Tuning a minibinder against a DUF3107 domain-containing protein

The surface this binder covers on its target, a DUF3107 domain-containing protein, centres on the exposed edge of a beta sheet. A helix runs along one side of that edge, and on the other lie the face of the sheet and a short loop.

Target sequence: MDIRIGMINSGRELTFSSDETADAIAKKVDNALSGDGASLSLTDSKGATYIVPTAALAYVEIGTEEARRVGFVA

Starting binder, 88 residues: QEIVFDVDDRDRVLTIGGRRIDLRPALEYVLDVSDEDKLRIRVGGRTFLINIRRFRRSNDRQMIRRLIRRIRRMMDEARRALRAARQQ

Backbone model:
């Protein structure tokens, strides 16, 4: 899954690939946005951990590589 | 001077700070009605989760423009995919 994270007061997005399902990632994001979590923690496909404080978290986009590869009319 | 997020379910339109976005291609969208804290939009194989509370209080106009651009791009791609599917 391709992940894109927009952060407040940052001119750039954080992007990486994750082996987790879109559903699992969305649940972690929902938990972070819903409440008392201090941060969102996600791990990429190479084992690197990304920690984003919820105060800086603007949006998360969860996508698939397949949508990116359709370069011609289907 | 907070940024306004509004979802019109009848017309399926999202409005962010006066900018209108057509949500008709979306498979689902959910606005947390209790506090309008978050918006989820699912289109094709993509999911977009938005921290509305943070955007409402943000002075980061560049991030808001980036958000709108990303959502519009997703909707355009979904619209094109739907047209292609109907032509088969």
């Amino acid at each position: 899954m391709d992940i894109r994270i927009g952060m407040i007061n940052s001119g750039r997005e954080l992007t990486f690939s994750s082996d987790e399902t879109a559903d699992a990632i969305a649940k972690k994001v929902d938990n972070a946005l819903s409440g008392d979590g201090a941060s969102l923690s996600l791990t990429d496909s190479k084992g690197a951990t990304y920690i984003v404080p919820t105060a800086a978290l603007a949006y998360v986009e969860i996508g698939t590589e397949e949508a990116r590869r359709v370069g011609f009319v289907a | 001077q907070e940024i306004v997020f509004d979802v019109d379910d009848r017309d399926r339109v999202l409005t962010i700070g006066g900018r209108r976005i057509d949500l008709r291609p979306a498979l689902e969208y959910v606005l947390d009605v209790s506090d309008e804290d978050k918006l989820r939009i699912r289109v094709g194989g993509r999911t977009f989760l938005i921290n509305i509370r943070r955007f409402r209080r943000s002075n980061d106009r560049q991030m808001i423009r980036r958000l709108i651009r990303r959502i519009r791009r997703m909707m355009d791609e979904a619209r094109r995919a739907l047209r292609a599917a109907r032509q088969q």

Every structure here is computed, and each effect comes from comparing predicted interfaces rather than from measurement.

The binder lays a strand along the sheet's edge, pairing the backbones of its T47, L49 and N51 with target I62, V60 and A58. Two binder helices cover the sheet's face and the loop. Each mutant is made from the best design so far, the incumbent, and judged against it.

For the F48V and R66E mutant, predicted affinity falls sharply. On the binder's pairing strand, the smaller V48 still touches target Y59 and E61. In its final helix, E66 gives up arginine's hydrogen bond to the target G11 backbone and its contact with target E13, which may repel the new negative charge. Binder R70 also loses its salt bridge to target E61. Either substitution could be responsible.

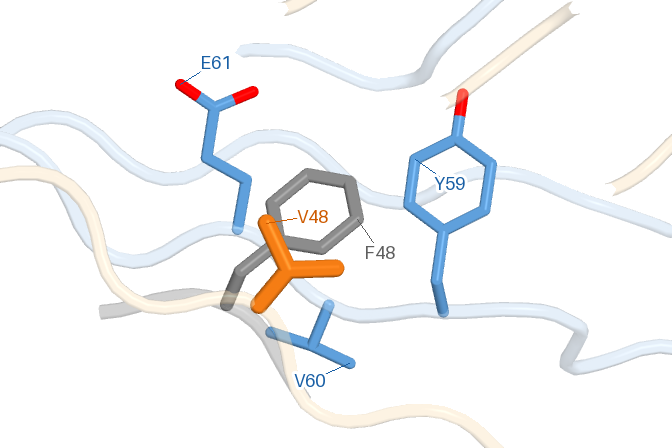
F48V beside target Y59, V60 and E61, with the old side chain gray, the new one orange and target residues blue. Here and below, any dashes link polar atoms that lie close in one sampled model; some don't hold up in repeat predictions, and the text doesn't count them.

With D35Q, the binder is expected to bind less avidly. This loop position makes no lasting target contact in either form, so the cause is unclear. Elsewhere, binder F48 leaves target Y59 and binder E2 approaches the like-charged target D30.

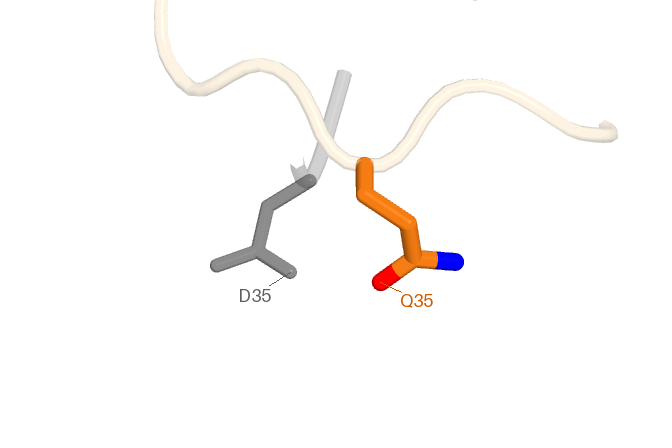
D35Q, with no target residue near enough to draw.

If L49R and D60S go ahead, the incumbent is predicted to remain much the better binder. Binder L49 rests against target A26 and V29, and binder D60 hydrogen bonds to the target N9 backbone, but the mutant cannot be placed reliably. Burying arginine's charge against a nonpolar patch is a plausible cause, though D60S may contribute.

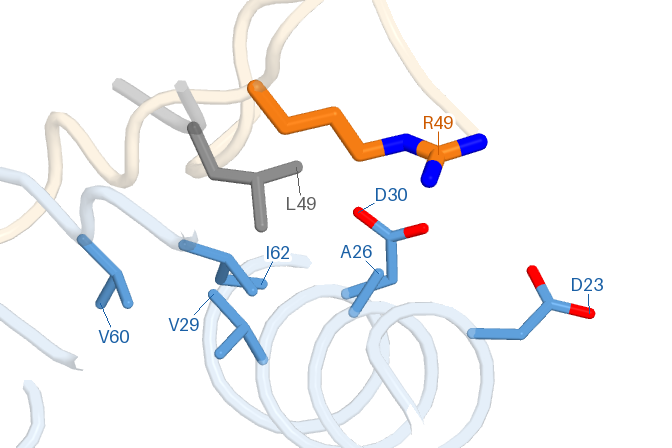
L49R laid onto the earlier design's pose, near target A26, V29, D30 and V60.

K38L with L49V: a far worse binder in the prediction. Binder K38, on the strand next to the pairing strand, starts with a salt bridge to target D30 and a hydrogen bond to target S34. Leucine can make neither, and valine at 49 may be too short to reach the target helix. No dependable binding arrangement emerges to separate these ideas.

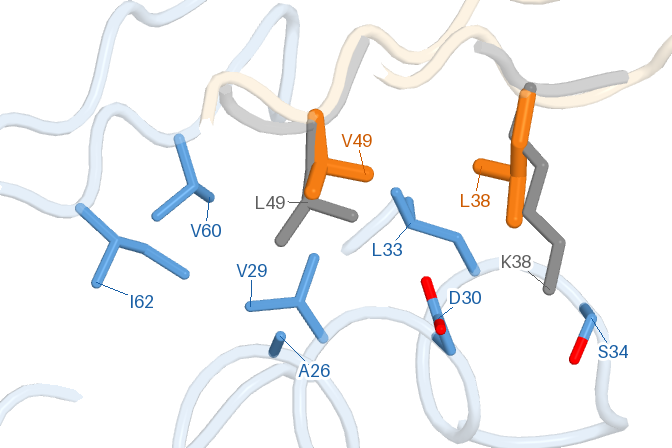
L49V and K38L with target A26, V29, D30, L33 and S34.

With R54E in place, the binder is predicted to outperform the incumbent. In the helix after the pairing strand, glutamate keeps arginine's contacts with target I8 and A55 but drops the hydrogen bond to that alanine's backbone. Binder F55 and S58 now also meet target I8, so better burial of this nonpolar side chain may explain the gain. R54E is carried forward.

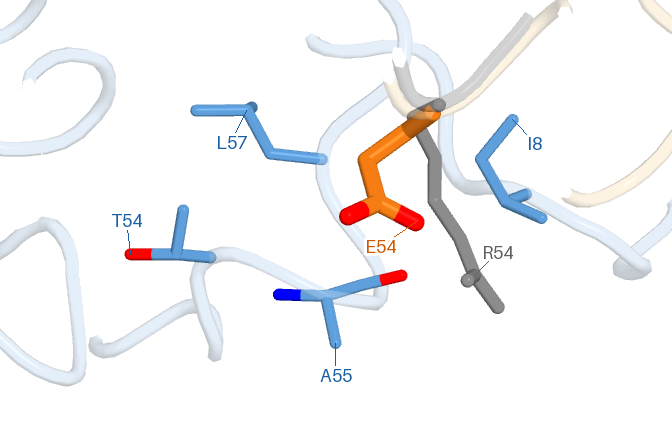
R54E beside target I8, T54, A55 and L57.

After D35Q and R66Q, computed affinity is reduced. Binder position 35 again has no stable contact. The incumbent's R66 forms a salt bridge with target E13 and a hydrogen bond to target G11, whereas glutamine only grazes that glycine. Losing these could matter, but D35Q is unfavorable by itself in the starting design.

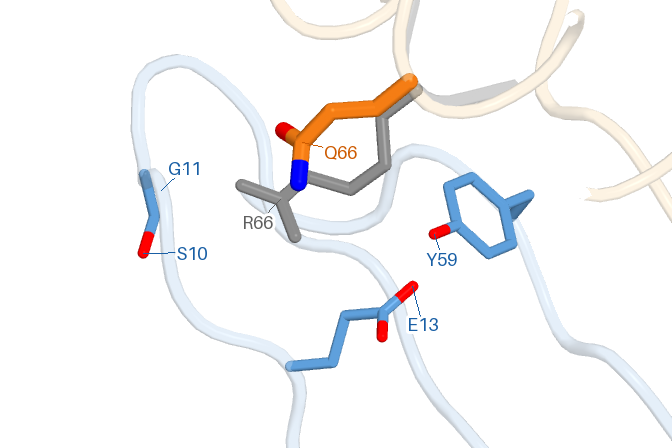
R66Q near target S10, G11, E13 and Y59.

For the K38L and F55L mutant, predicted affinity stays about level. The incumbent's K38 touches only target L33, and leucine adds target V29 and D30. Binder L55 keeps target I8 but lets go of target A58. Gains and losses may cancel, and the incumbent stays. Since K38L is tolerated here, L49V looks the likelier cause of that earlier pair's collapse.

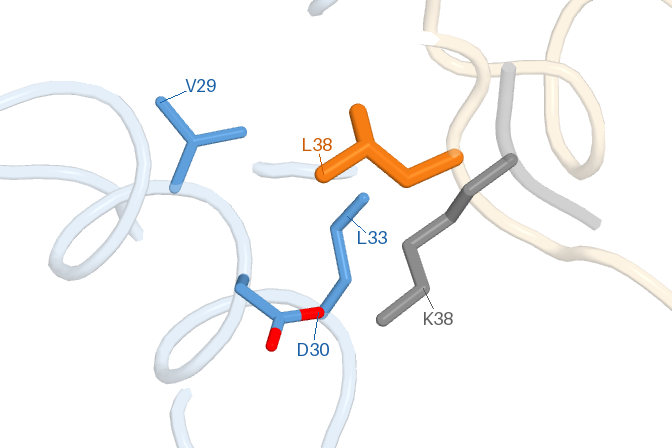
K38L against target V29, D30 and L33.

With I50T, the binder is expected to bind far less avidly. I50 sits on the binder's pairing strand and only brushes target L33, A58 and Y59, yet with threonine the binder's placement becomes uncertain. Such light contacts don't explain the loss; perhaps isoleucine supports the binder's own fold.

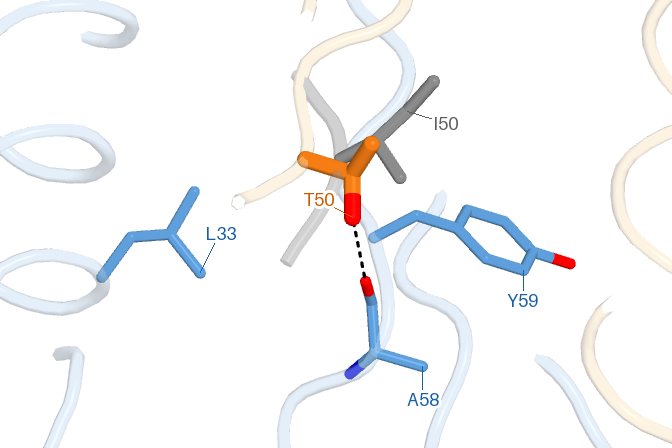
I50T near target L33, A58 and Y59.

If I50W goes in instead, the incumbent is predicted to be the stronger binder by a wide margin. Again there is no trustworthy complex. With both a small polar residue and a bulky aromatic one faring badly, the position seems to need a hydrophobic side chain of about isoleucine's size.

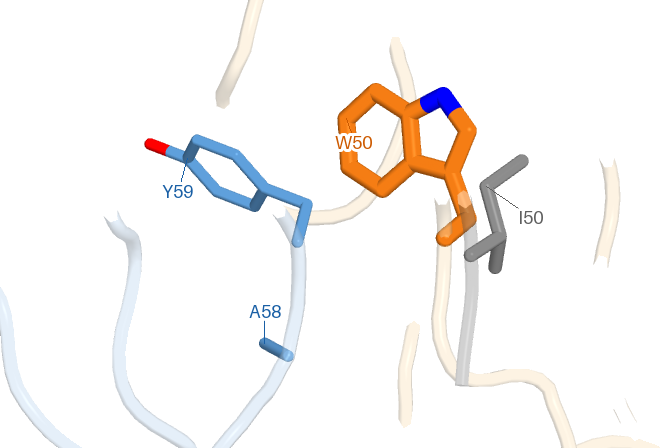
I50W near target A58 and Y59.

M63F with R70E: a much worse binder, as modelled. In the binder's final helix, M63 lies across target G6, M7, A58 and Y59; phenylalanine trades the glycine and tyrosine for target I8, which binder F55 and S58 stop touching. Binder E70 swaps a salt bridge with target E61 for one with target R4, but sits near the negative target E13. Either shape or charge could be at fault.

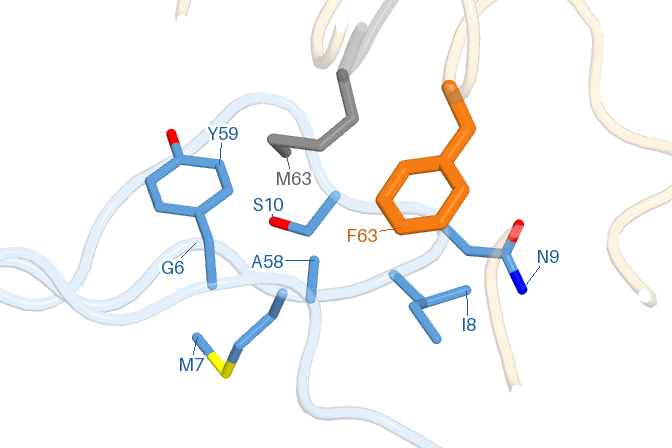
M63F among target G6, M7, I8, A58 and Y59.

With M63W and R66H in place, the binder is predicted to fall far short of the incumbent. Tryptophan keeps methionine's partners and adds target I8, apparently displacing binder F55 from it. Histidine, shorter than arginine and mostly neutral, loses the bonds to target G11 and E13. Both substitutions may contribute.

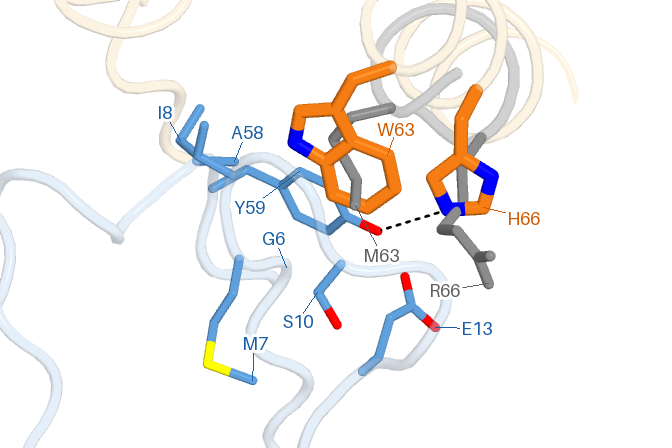
M63W and R66H with target G6, M7, I8, E13 and Y59.

After G45A, computed affinity is essentially unchanged. This binder loop residue only skims the target near I62 and G63, with or without the added methyl group. The incumbent keeps its glycine.

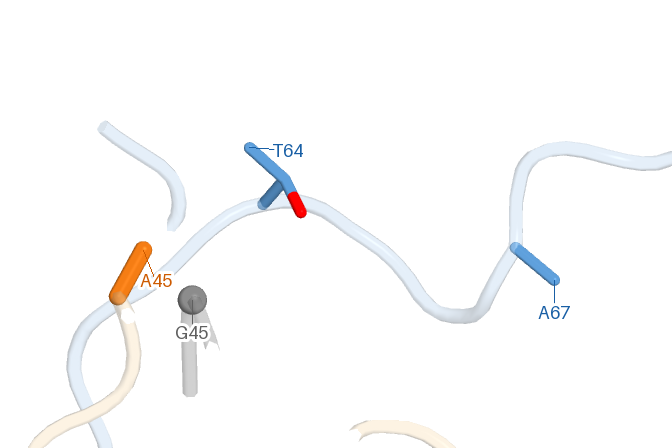
G45A near target T64 and A67.

For the L49E and L67S mutant, predicted affinity drops steeply. Glutamate would bring a charge to target A26 and V29, while serine removes the leucine that leans on target Y59. The mutant has no reliable docking position, probably because one or both nonpolar contacts are spoiled.

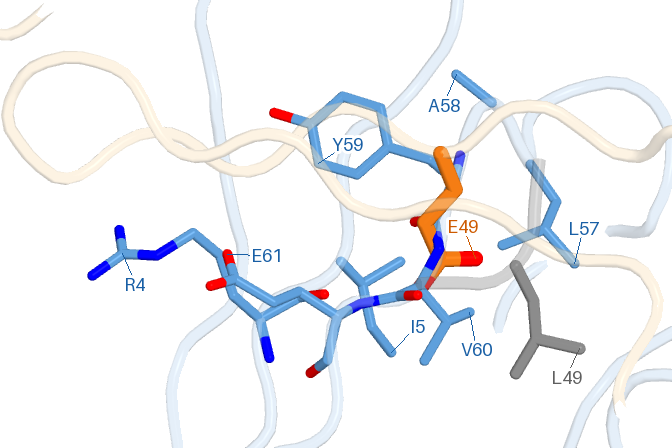
L49E laid onto the earlier design's pose, with target A58, Y59, V60 and E61.

With R40T and R53I, the binder is expected to bind much as before. Binder R40 forms a salt bridge to target D30 and binder R53 grazes target L33, while neither replacement holds a contact. That salt bridge appears dispensable, perhaps because water competes for exposed charges. Neither substitution is kept.

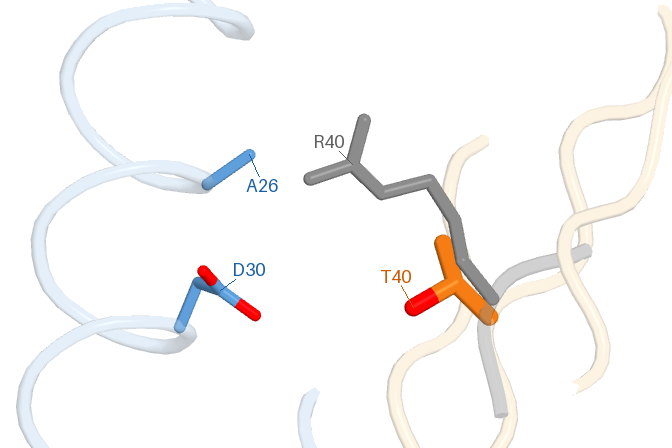
R40T near target A26 and D30.

If F48S and R53N go ahead, the incumbent is predicted to bind far better than the mutant. Binder F48 covers target Y59 and E61, which serine is probably too small to do, and the mutant's position on the target is unresolved. Binder R53 can be replaced by isoleucine with little apparent effect, so suspicion falls on F48S, although asparagine could also unsettle the helix.

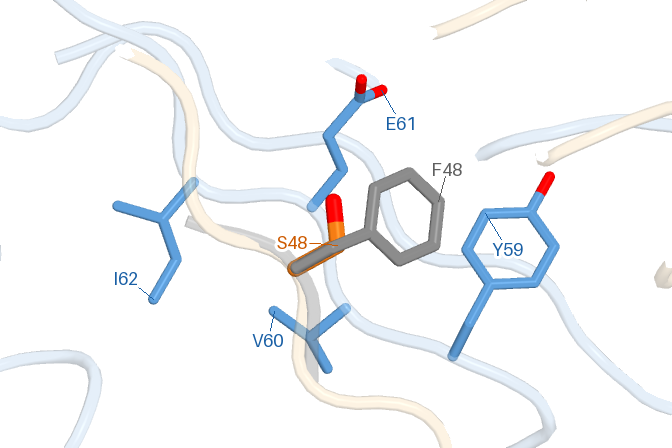
F48S beside target Y59, V60, E61 and I62.

F55L with Q62R: a better binder, by prediction. Binder L55 again keeps target I8 and releases target A58, while position 62, in the binder's final helix, has no lasting contact before or after. Nearby, binder D60 settles against target N9, and binder R66 moves its hydrogen bond from the backbone of target G11 to that of S10. A closer fit to this loop may help, but neither substitution can be credited alone. Both are kept.

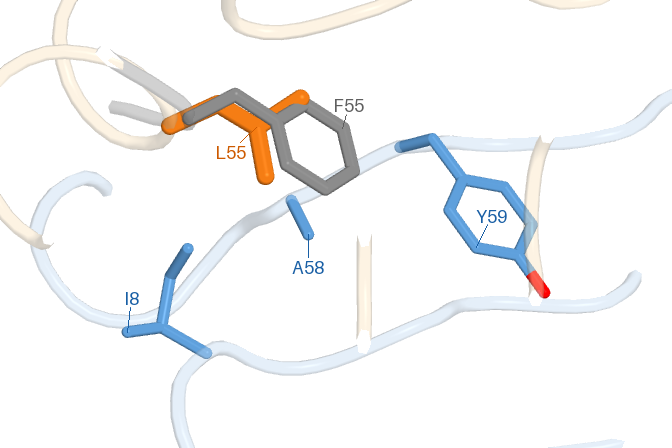
F55L beside target I8, A58 and Y59.

The best design overall carries R54E, F55L and Q62R. Its interface is modelled with confidence, and it is predicted to bind far better than the starting binder.

Final sequence: QEIVFDVDDRDRVLTIGGRRIDLRPALEYVLDVSDEDKLRIRVGGRTFLINIRELRRSNDRRMIRRLIRRIRRMMDEARRALRAARQQ

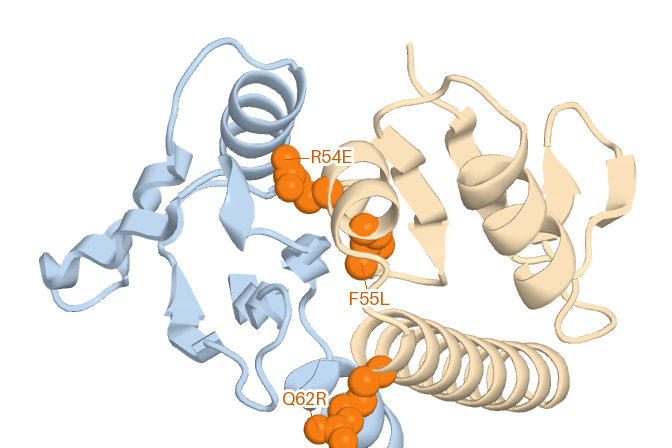
The whole final complex, with the target pale blue, the binder pale orange and the side chains changed by R54E, F55L and Q62R as orange spheres.

For this target, the predictions favor a binder whose T47, L49 and N51 pair with the sheet's edge, with an aromatic residue at 48, leucine at 49 facing target A26 and V29, and isoleucine at 50. They favor surrounding target I8 with binder E54, L55 and S58. In the binder's final helix, they prefer flexible methionine at 63, leucine at 67 against target Y59, and arginines at 66 and 70 to reach the target's loop and E61, though these preferences rest on paired substitutions.

Binder positions 38, 40 and 45 look more forgiving. What the predictions discourage is shrinking or charging the pairing strand's nonpolar side chains, putting bulky rings at 50 or 63, and taking the positive charge from 66 or 70.